# A minibinder for a Brucella DUF736 protein

The target is a DUF736 domain-containing protein from Brucella, and the sequence used here may be just one domain of it.

Target sequence: MPAIGTISAGADGRFEGYLRTLFIDAPIALIPTLKSSRKAADFQIVSQGIPIGKAWIRVHPVTASNEILLLIEAPELPRPIHAFFALSQQSVQPAVFDIIWHPRSAAR

Its site centres on strands bearing Trp56, Arg58, Leu69 and His82. Around them lie a positively charged loop with Arg38 and Lys39, a loop running from Pro61 to Thr63, and the target's C-terminal tail.

We begin with a helical minibinder of 76 residues: MSLAERFKDVYLGGTPEETRRFVAEHLDEILEIYLDIVERGYFVSLAEIAIHSTLSILIESDPRIRRRYEEVRRRR

Structure prediction before any mutation:
Amino acid sequence: MPAIGTISAGADGRFEGYLRTLFIDAPIALIPTLKSSRKAADFQIVSQGIPIGKAWIRVHPVTASNEILLLIEAPELPRPIHAFFALSQQSVQPAVFDIIWHPRSAAR
Amino acid sequence: MSLAERFKDVYLGGTPEETRRFVAEHLDEILEIYLDIVERGYFVSLAEIAIHSTLSILIESDPRIRRRYEEVRRRR
Repeated sequence: MPAIGTISAGADGRFEGYLRTLFIDAPIALIPTLKSSRKAADFQIVSQGIPIGKAWIRVHPVTASNEILLLIEAPELPRPIHAFFALSQQSVQPAVFDIIWHPRSAAR
Repeated sequence: MSLAERFKDVYLGGTPEETRRFVAEHLDEILEIYLDIVERGYFVSLAEIAIHSTLSILIESDPRIRRRYEEVRRRR
């Protein structure tokens, strides 16, 4: 499974987890924001107190399940990371979601 | 503004019904983008996540979209 990290629901509408790739090993948190428009981000992404991105809650237009879309930017990254996790994703560990960076391949 | 960015705006700011309508109105071009995403193997924008998330389900659940998907795929 092409996950670049894991994340779980925390207190007060937050999400907390980690990014773990070959060269990234960093905690992340999604901190709720007050939206200023329909398209504004629902969360600020922080790592160790430093803002590193934004996230949006969307209702999947077919399944009606919730997805969280992530945009992660930091000066050490060669390009922004675009990823997501699904709140209805099945997992061996309850309440833990995989952060997905790749489109799903054929055959599961 | 590109079609992908227009789709992202509908996805992030609109309703599920508006999103499905946008897909129907632009089906062939969105299917081309979907196939490019799958072939490349990673996302380069939030627009691509939105397109892939939406189309991966519609292709399996809607026979008309599945048929058009197969037609577009064969032409590539």

All structures here are computed, and computation rather than measurement also decides whether a swap strengthens binding, weakens it or leaves it alone. Each mutant is made from the best design so far, called the template, and compared with it. Swaps are always in the binder.

## The third helix and the target's tail

What happens if we change Ser56 to Ile in the binder's third helix?

Result: Predicted binding is stronger. The serine has no lasting contact with the target, whereas isoleucine rests against Arg104, Ser105 and Ala106 of the target's tail. Binder Tyr34 also gains a hydrogen bond to the backbone of target Ala106, and binder Leu46 reaches target Leu71. A larger nonpolar side chain probably gives the tail a surface to settle on. This mutant becomes the template.

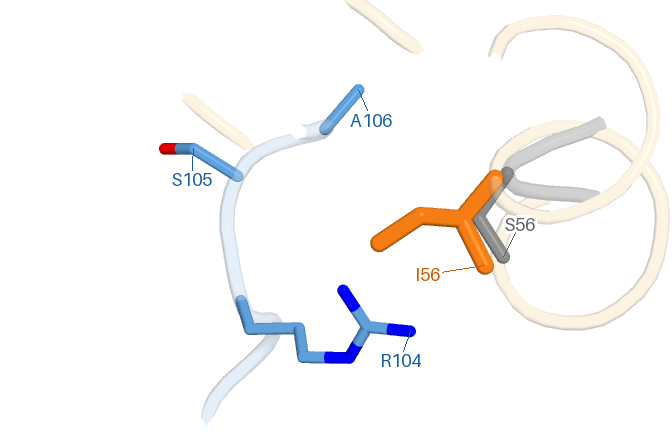
Ser56 to Ile beside target Arg104, Ser105 and Ala106, with the old side chain gray, the new one orange and target residues blue. Each close-up shows one of several predicted models, with close polar atoms joined by dashes; only those that persist from model to model count as bonds in the text.

## Where the first and second helices meet

Suppose we change both Gly13 to Trp, at the end of the first helix, and Pro16 to Trp, early in the second. What follows?

Result: Predicted binding is far weaker. In the template, the backbone of Gly13 hydrogen-bonds to target Arg38, and Pro16 lies against target Pro61. The mutant cannot be placed reliably on the target. Two bulky rings may disrupt a turn shaped by glycine and proline, though we cannot tell which swap is responsible.

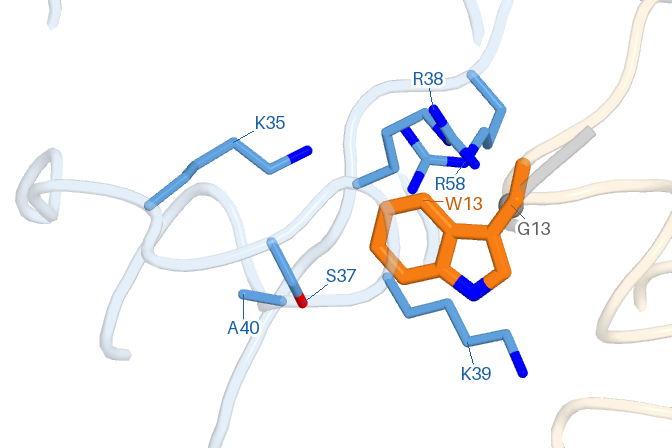
Gly13 to Trp, laid onto the template's pose near target Arg38, Lys39 and Arg58.

## The loop before the third helix

How does the binder respond to Phe43 to Lys in this loop?

Result: The mutant is predicted to bind more weakly. Phenylalanine nestles among target Phe84, Trp101, His102 and Pro103, a cluster of rings well suited to an aromatic partner. The charged lysine finds no stable contact, and the binder sits differently on the target. The template keeps Phe43.

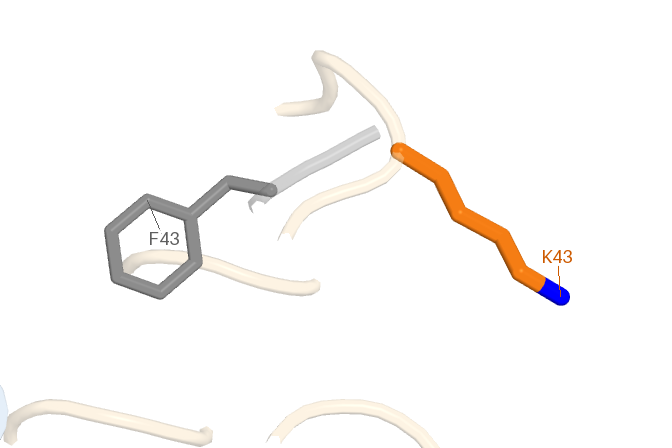
Phe43 to Lys, with the template binder laid onto the mutant's pose.

What about the neighbours on either side, Tyr42 to Ala together with Val44 to Ser?

Result: Predicted binding is essentially unchanged. Tyrosine touches target Arg79 and Trp101, and alanine retains the Trp101 contact. Position 44 only grazes target His82, whether it holds valine or serine. Neither original side chain seems essential in this pose, and the swaps are not carried forward.

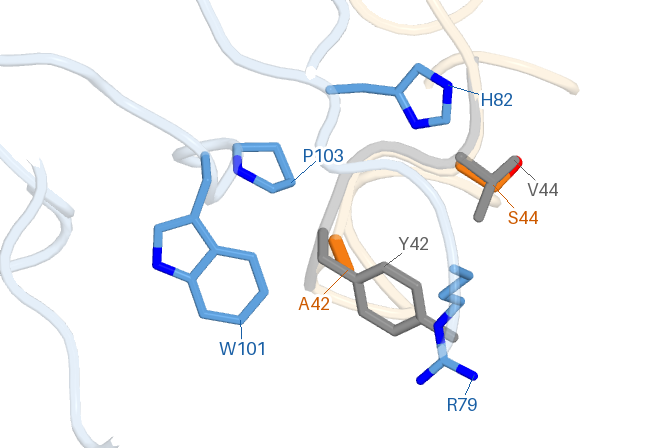
Tyr42 to Ala and Val44 to Ser, with target Arg79, His82, Trp101 and Pro103.

## The face of the target's strands

What does Leu46 to Phe, in the third helix, do to binding?

Result: It makes predicted binding much weaker. Leucine fits against target Trp56, Leu69, Leu71 and His82, but with phenylalanine no dependable arrangement of the complex emerges. Both side chains are hydrophobic, so shape is the likely difficulty: a broad, rigid ring may not fit where leucine does.

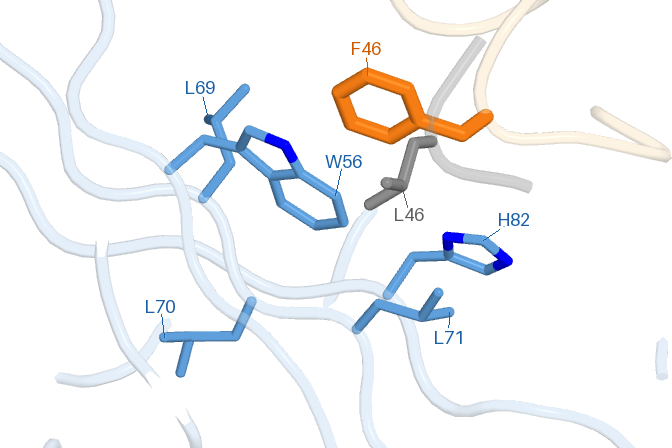
Leu46 to Phe among target Trp56, Leu69, Leu71 and His82.

And if we change Tyr11 to Thr in the first helix?

Result: Far weaker binding is predicted. Tyrosine lies across target Arg58, Pro61 and Leu69 and hydrogen-bonds to target Glu67. With threonine, the binder's placement becomes uncertain. Threonine also has a hydroxyl, but presumably lacks the reach and flat surface to span these residues.

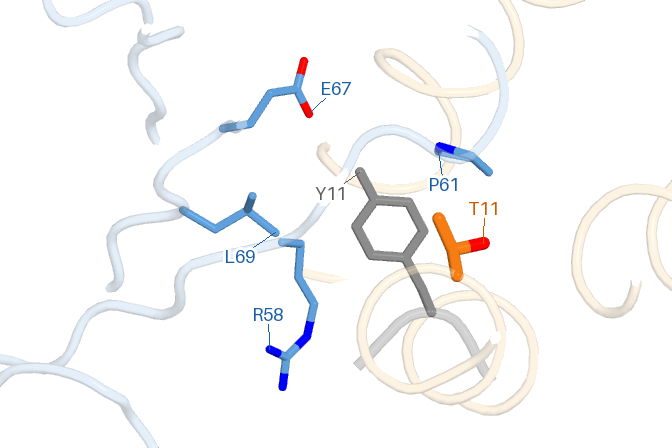
Tyr11 to Thr, laid onto the template's pose with target Arg58, Pro61, Glu67 and Leu69.

## Opposite the target's Lys39

What should we expect from Asp9 to Asn, also in the first helix?

Result: Predicted binding weakens. Aspartate sits against target Lys39 and forms a salt bridge with it. Asparagine holds no steady contact, and the binder adopts another pose. Since the two side chains are nearly the same size, the missing negative charge is the likely cause.

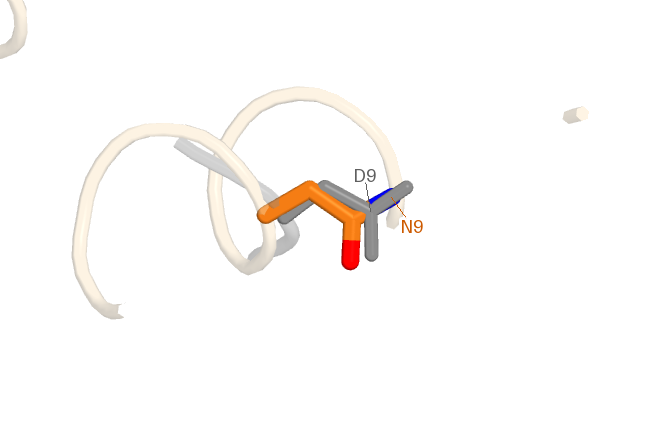
Asp9 to Asn, with the template binder superimposed on the mutant's pose.

How does Asp9 to Pro fare at the same position?

Result: Predicted binding falls far below the template's. The mutant has no trustworthy pose from which to read contacts. Proline cannot supply the salt bridge to target Lys39, and because it lacks a backbone amide hydrogen, it may also distort the helix. Asp9 stays.

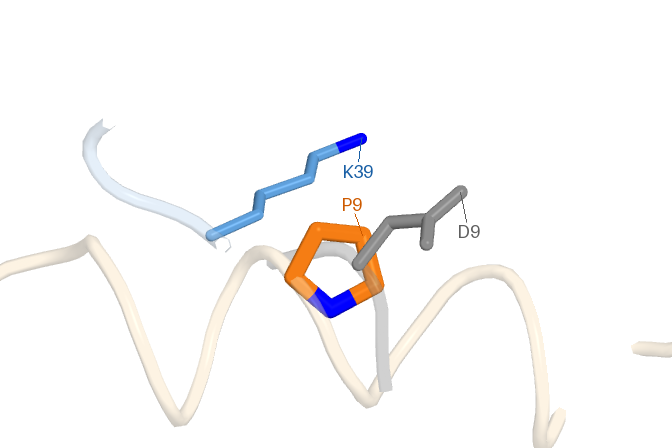
Asp9 to Pro, laid onto the template's pose beside target Lys39.

## The binder's loop at positions 42 and 43

What happens when Tyr42 to Glu and Phe43 to Lys are made together?

Result: The pair gives stronger predicted binding. The aromatic contacts around target Trp101 give way to a largely polar network as the pose shifts. Glu42 forms a salt bridge with target Arg104. Lys43 hydrogen-bonds to the backbone of target Pro103 and Ser105, pairs backbone to backbone with target Arg104, and leans on target Ala106.

Elsewhere, binder Gly41 gains a backbone hydrogen bond with target Ala106, and binder Glu18 a salt bridge with target Arg38. Binder Tyr11 leaves target Glu67 and Leu69 and hydrogen-bonds to target Arg58, which loses its bond to the backbone of binder Leu12.

Recall that Lys43 alone weakens predicted binding on this same template. Glu42 may position the tail so that the lysine can engage it, but Glu42 is not tested alone, so the gain belongs to the combination. Both swaps enter the template.

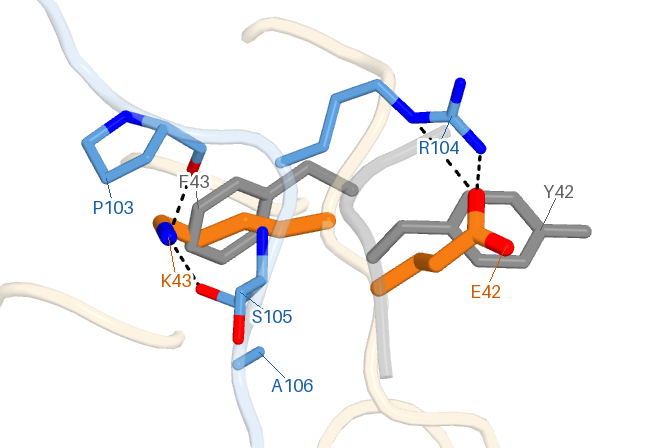
Tyr42 to Glu and Phe43 to Lys with target Pro103, Arg104, Ser105 and Ala106, the earlier binder laid onto the mutant's pose.

## The second helix and the target's loops

In the second helix, what is the effect of Glu18 to Ile?

Result: Binding is predicted to be much weaker. Glutamate pairs with the positive charge of target Arg38, which a hydrocarbon side chain cannot do. Isoleucine finds no lasting partner, and the binder docks differently, probably because that anchor is gone.

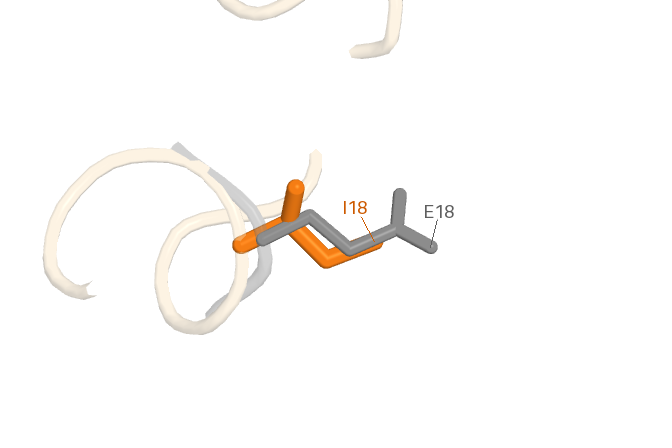
Glu18 to Ile, with the template binder overlaid on the mutant's pose.

What if the replacement is small and polar, Glu18 to Ser?

Result: Again predicted binding is far weaker. Serine makes no stable contact in place of the salt bridge, and the pose shifts. Binder Tyr11 loses its hydrogen bond to target Arg58, and both it and binder Arg20 stop packing against target Pro61. Together, the two mutants suggest that this position needs glutamate's charge and reach.

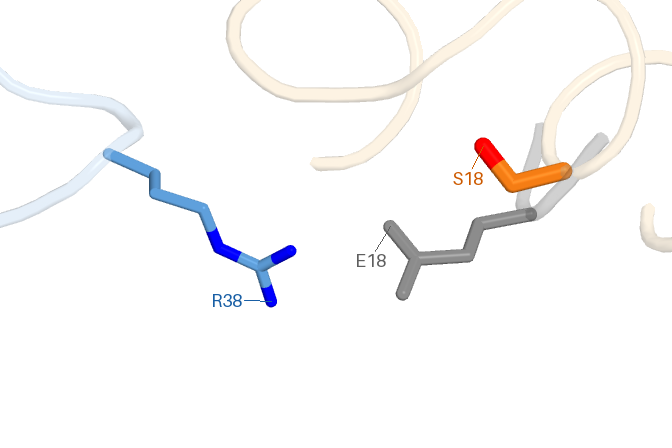
Glu18 to Ser, shown with target Arg38.

Two residues along, how does Arg20 to Tyr turn out?

Result: Predicted binding drops sharply. Arginine both lies against target Pro61 and hydrogen-bonds to its backbone, while the tyrosine mutant has no well-defined placement. A stiff ring may be unable to copy a long, flexible side chain tipped with hydrogen-bond donors.

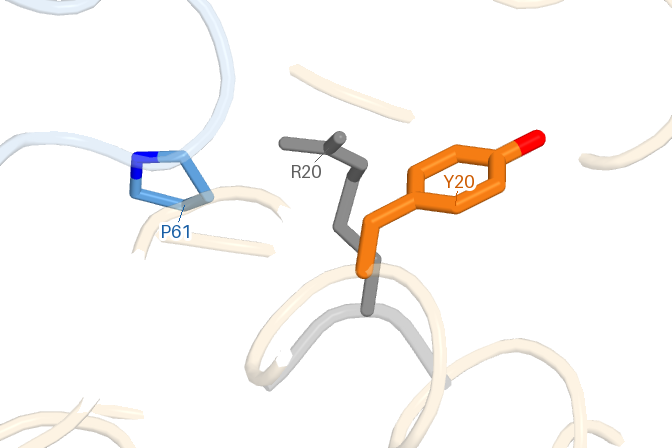
Arg20 to Tyr, shown with target Pro61.

## Around the target's Trp56 and Leu69

Back in the first helix, what comes of Leu12 to Phe?

Result: This mutant has far weaker predicted binding. Leucine touches target Trp56, and phenylalanine extends that contact to target Arg58 and Leu69. Meanwhile, binder Leu46 loses touch with target Leu69. The ring may crowd the existing packing, but the contacts do not account for so large a loss.

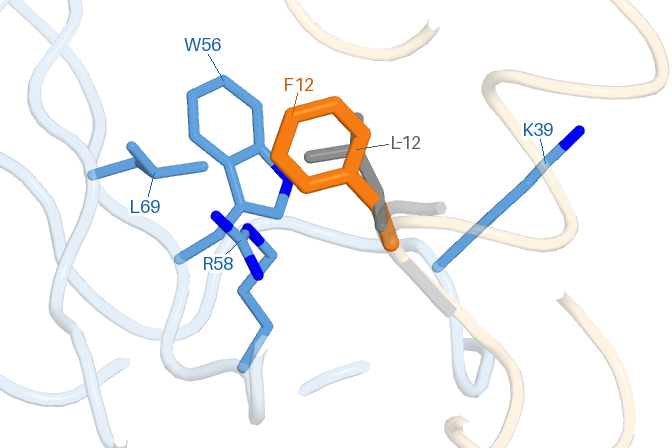
Leu12 to Phe among target Lys39, Trp56, Arg58 and Leu69.

What if we combine Gly13 to Gln in the first helix with Leu46 to Ile in the third?

Result: Much weaker binding is expected. The template has the Gly13 backbone bonded to target Arg38 and Leu46 against target Trp56 and Leu69, whereas the mutant yields no reliable complex. Glutamine may strain the end of the helix, or isoleucine's branching near the backbone may spoil the fit. Neither swap is isolated here, and neither is kept.

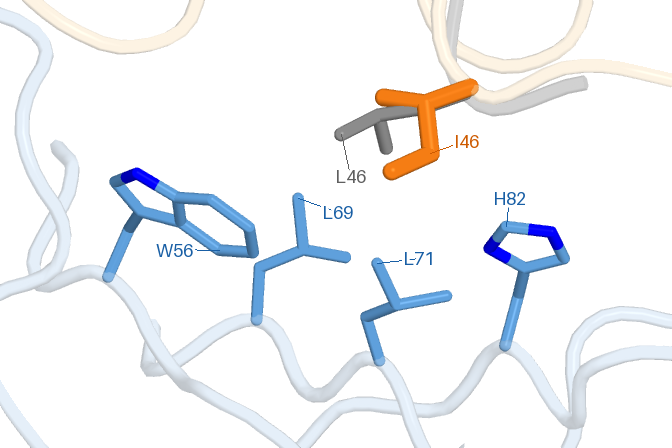
Leu46 to Ile, laid onto the template's pose with target Trp56, Leu69, Leu71 and His82.

One helical turn beyond Leu46, what does Ala50 to Leu do?

Result: Predicted binding strengthens. Alanine has no consistent target contact, and leucine only brushes target Leu69, which binder Leu46 no longer touches. Target Arg58 trades its hydrogen bond with the side chain of binder Tyr11 for bonds to the backbones of binder Tyr11 and Gly14. Binder Leu12 also meets target Lys39. So light a direct contact explains little, and the leucine may act by adjusting how its neighbours sit. Leu50 joins the template.

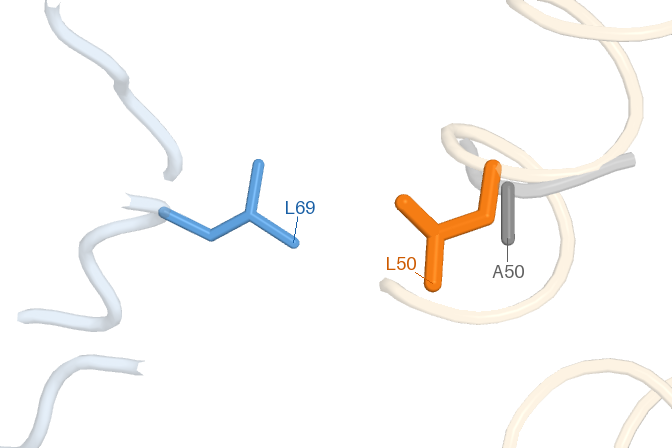
Ala50 to Leu, shown with target Leu69.

## The loops bearing target Val62 and Lys39

How about exchanging isomers in the third helix, Ile57 to Leu?

Result: Predicted binding holds about level. Isoleucine contacts target Val62 and Thr63, and leucine keeps only Val62, while binder His52 picks up target Ala106. This position appears to accept either nonpolar shape. The template retains Ile57.

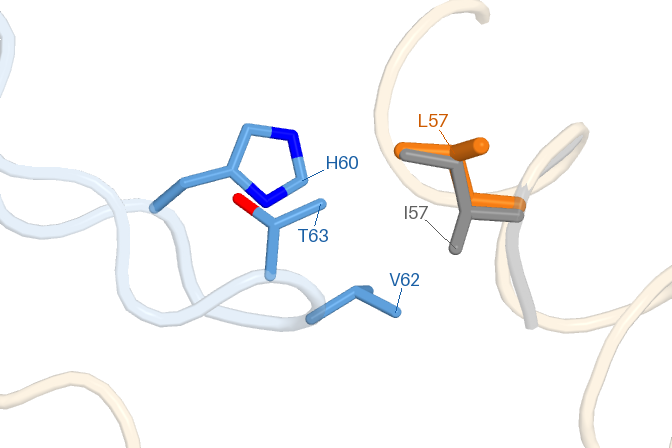
Ile57 to Leu beside target His60, Val62 and Thr63.

What does Asp9 to Gln bring in the first helix?

Result: Predicted binding is far weaker. Aspartate's packing and salt bridge with target Lys39 disappear, glutamine finds no steady partner, and the binder takes a different pose. Like asparagine and proline, glutamine is uncharged, which again points to a need for the negative charge.

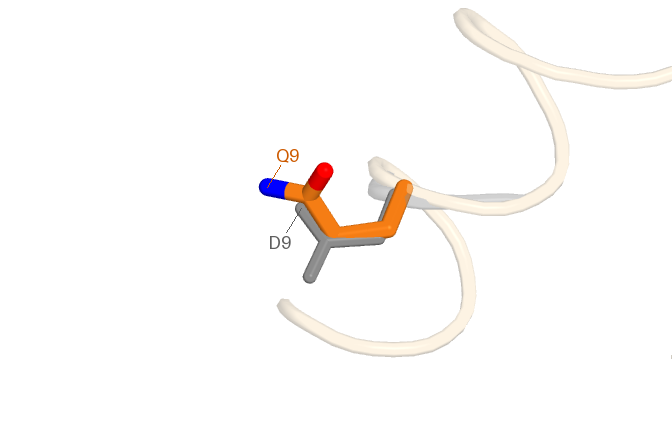
Asp9 to Gln, with the template binder laid onto the mutant's pose.

## The interface as a whole

The best design carries Tyr42 to Glu, Phe43 to Lys, Ala50 to Leu and Ser56 to Ile. Its predicted binding is far stronger than the starting design's, and its interface is modelled with confidence.

Final sequence: MSLAERFKDVYLGGTPEETRRFVAEHLDEILEIYLDIVERGEKVSLAEILIHSTLIILIESDPRIRRRYEEVRRRR

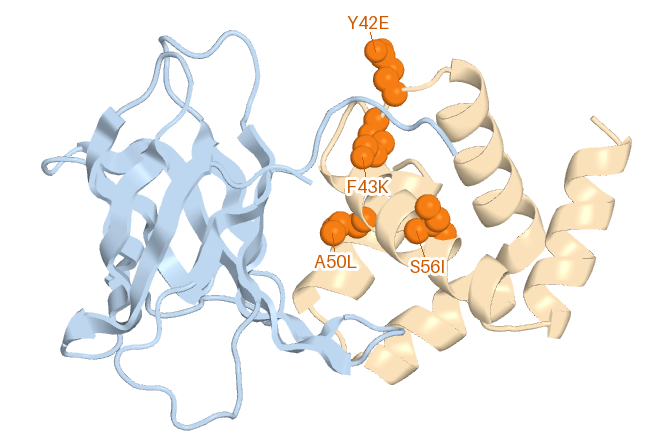
The whole final complex, with the target pale blue, the binder pale orange and the side chains that differ from the start as orange spheres.

So what does this target want from a binder? The predictions favor acidic side chains opposite its positive loop residues: binder Asp9, Glu18 and Glu42 facing target Lys39, Arg38 and Arg104, respectively. Along the target's tail, they favor binder Lys43 bonding to the backbone, when accompanied by Glu42, and a nonpolar isoleucine at binder position 56.

Over the target's strands, they favor the binder's aromatic Tyr11 and leucines at 12, 46 and 50. Beside the target's Pro61 loop, they favor binder Arg20 for both packing and hydrogen bonding, with either isoleucine or leucine at 57.

The same predictions argue against removing the charge at binder positions 9 or 18, shrinking Tyr11 to threonine, or introducing aromatic rings at 12, 20 or 46. Keeping binder Gly13 and Pro16 also looks prudent, although that evidence comes only from paired swaps.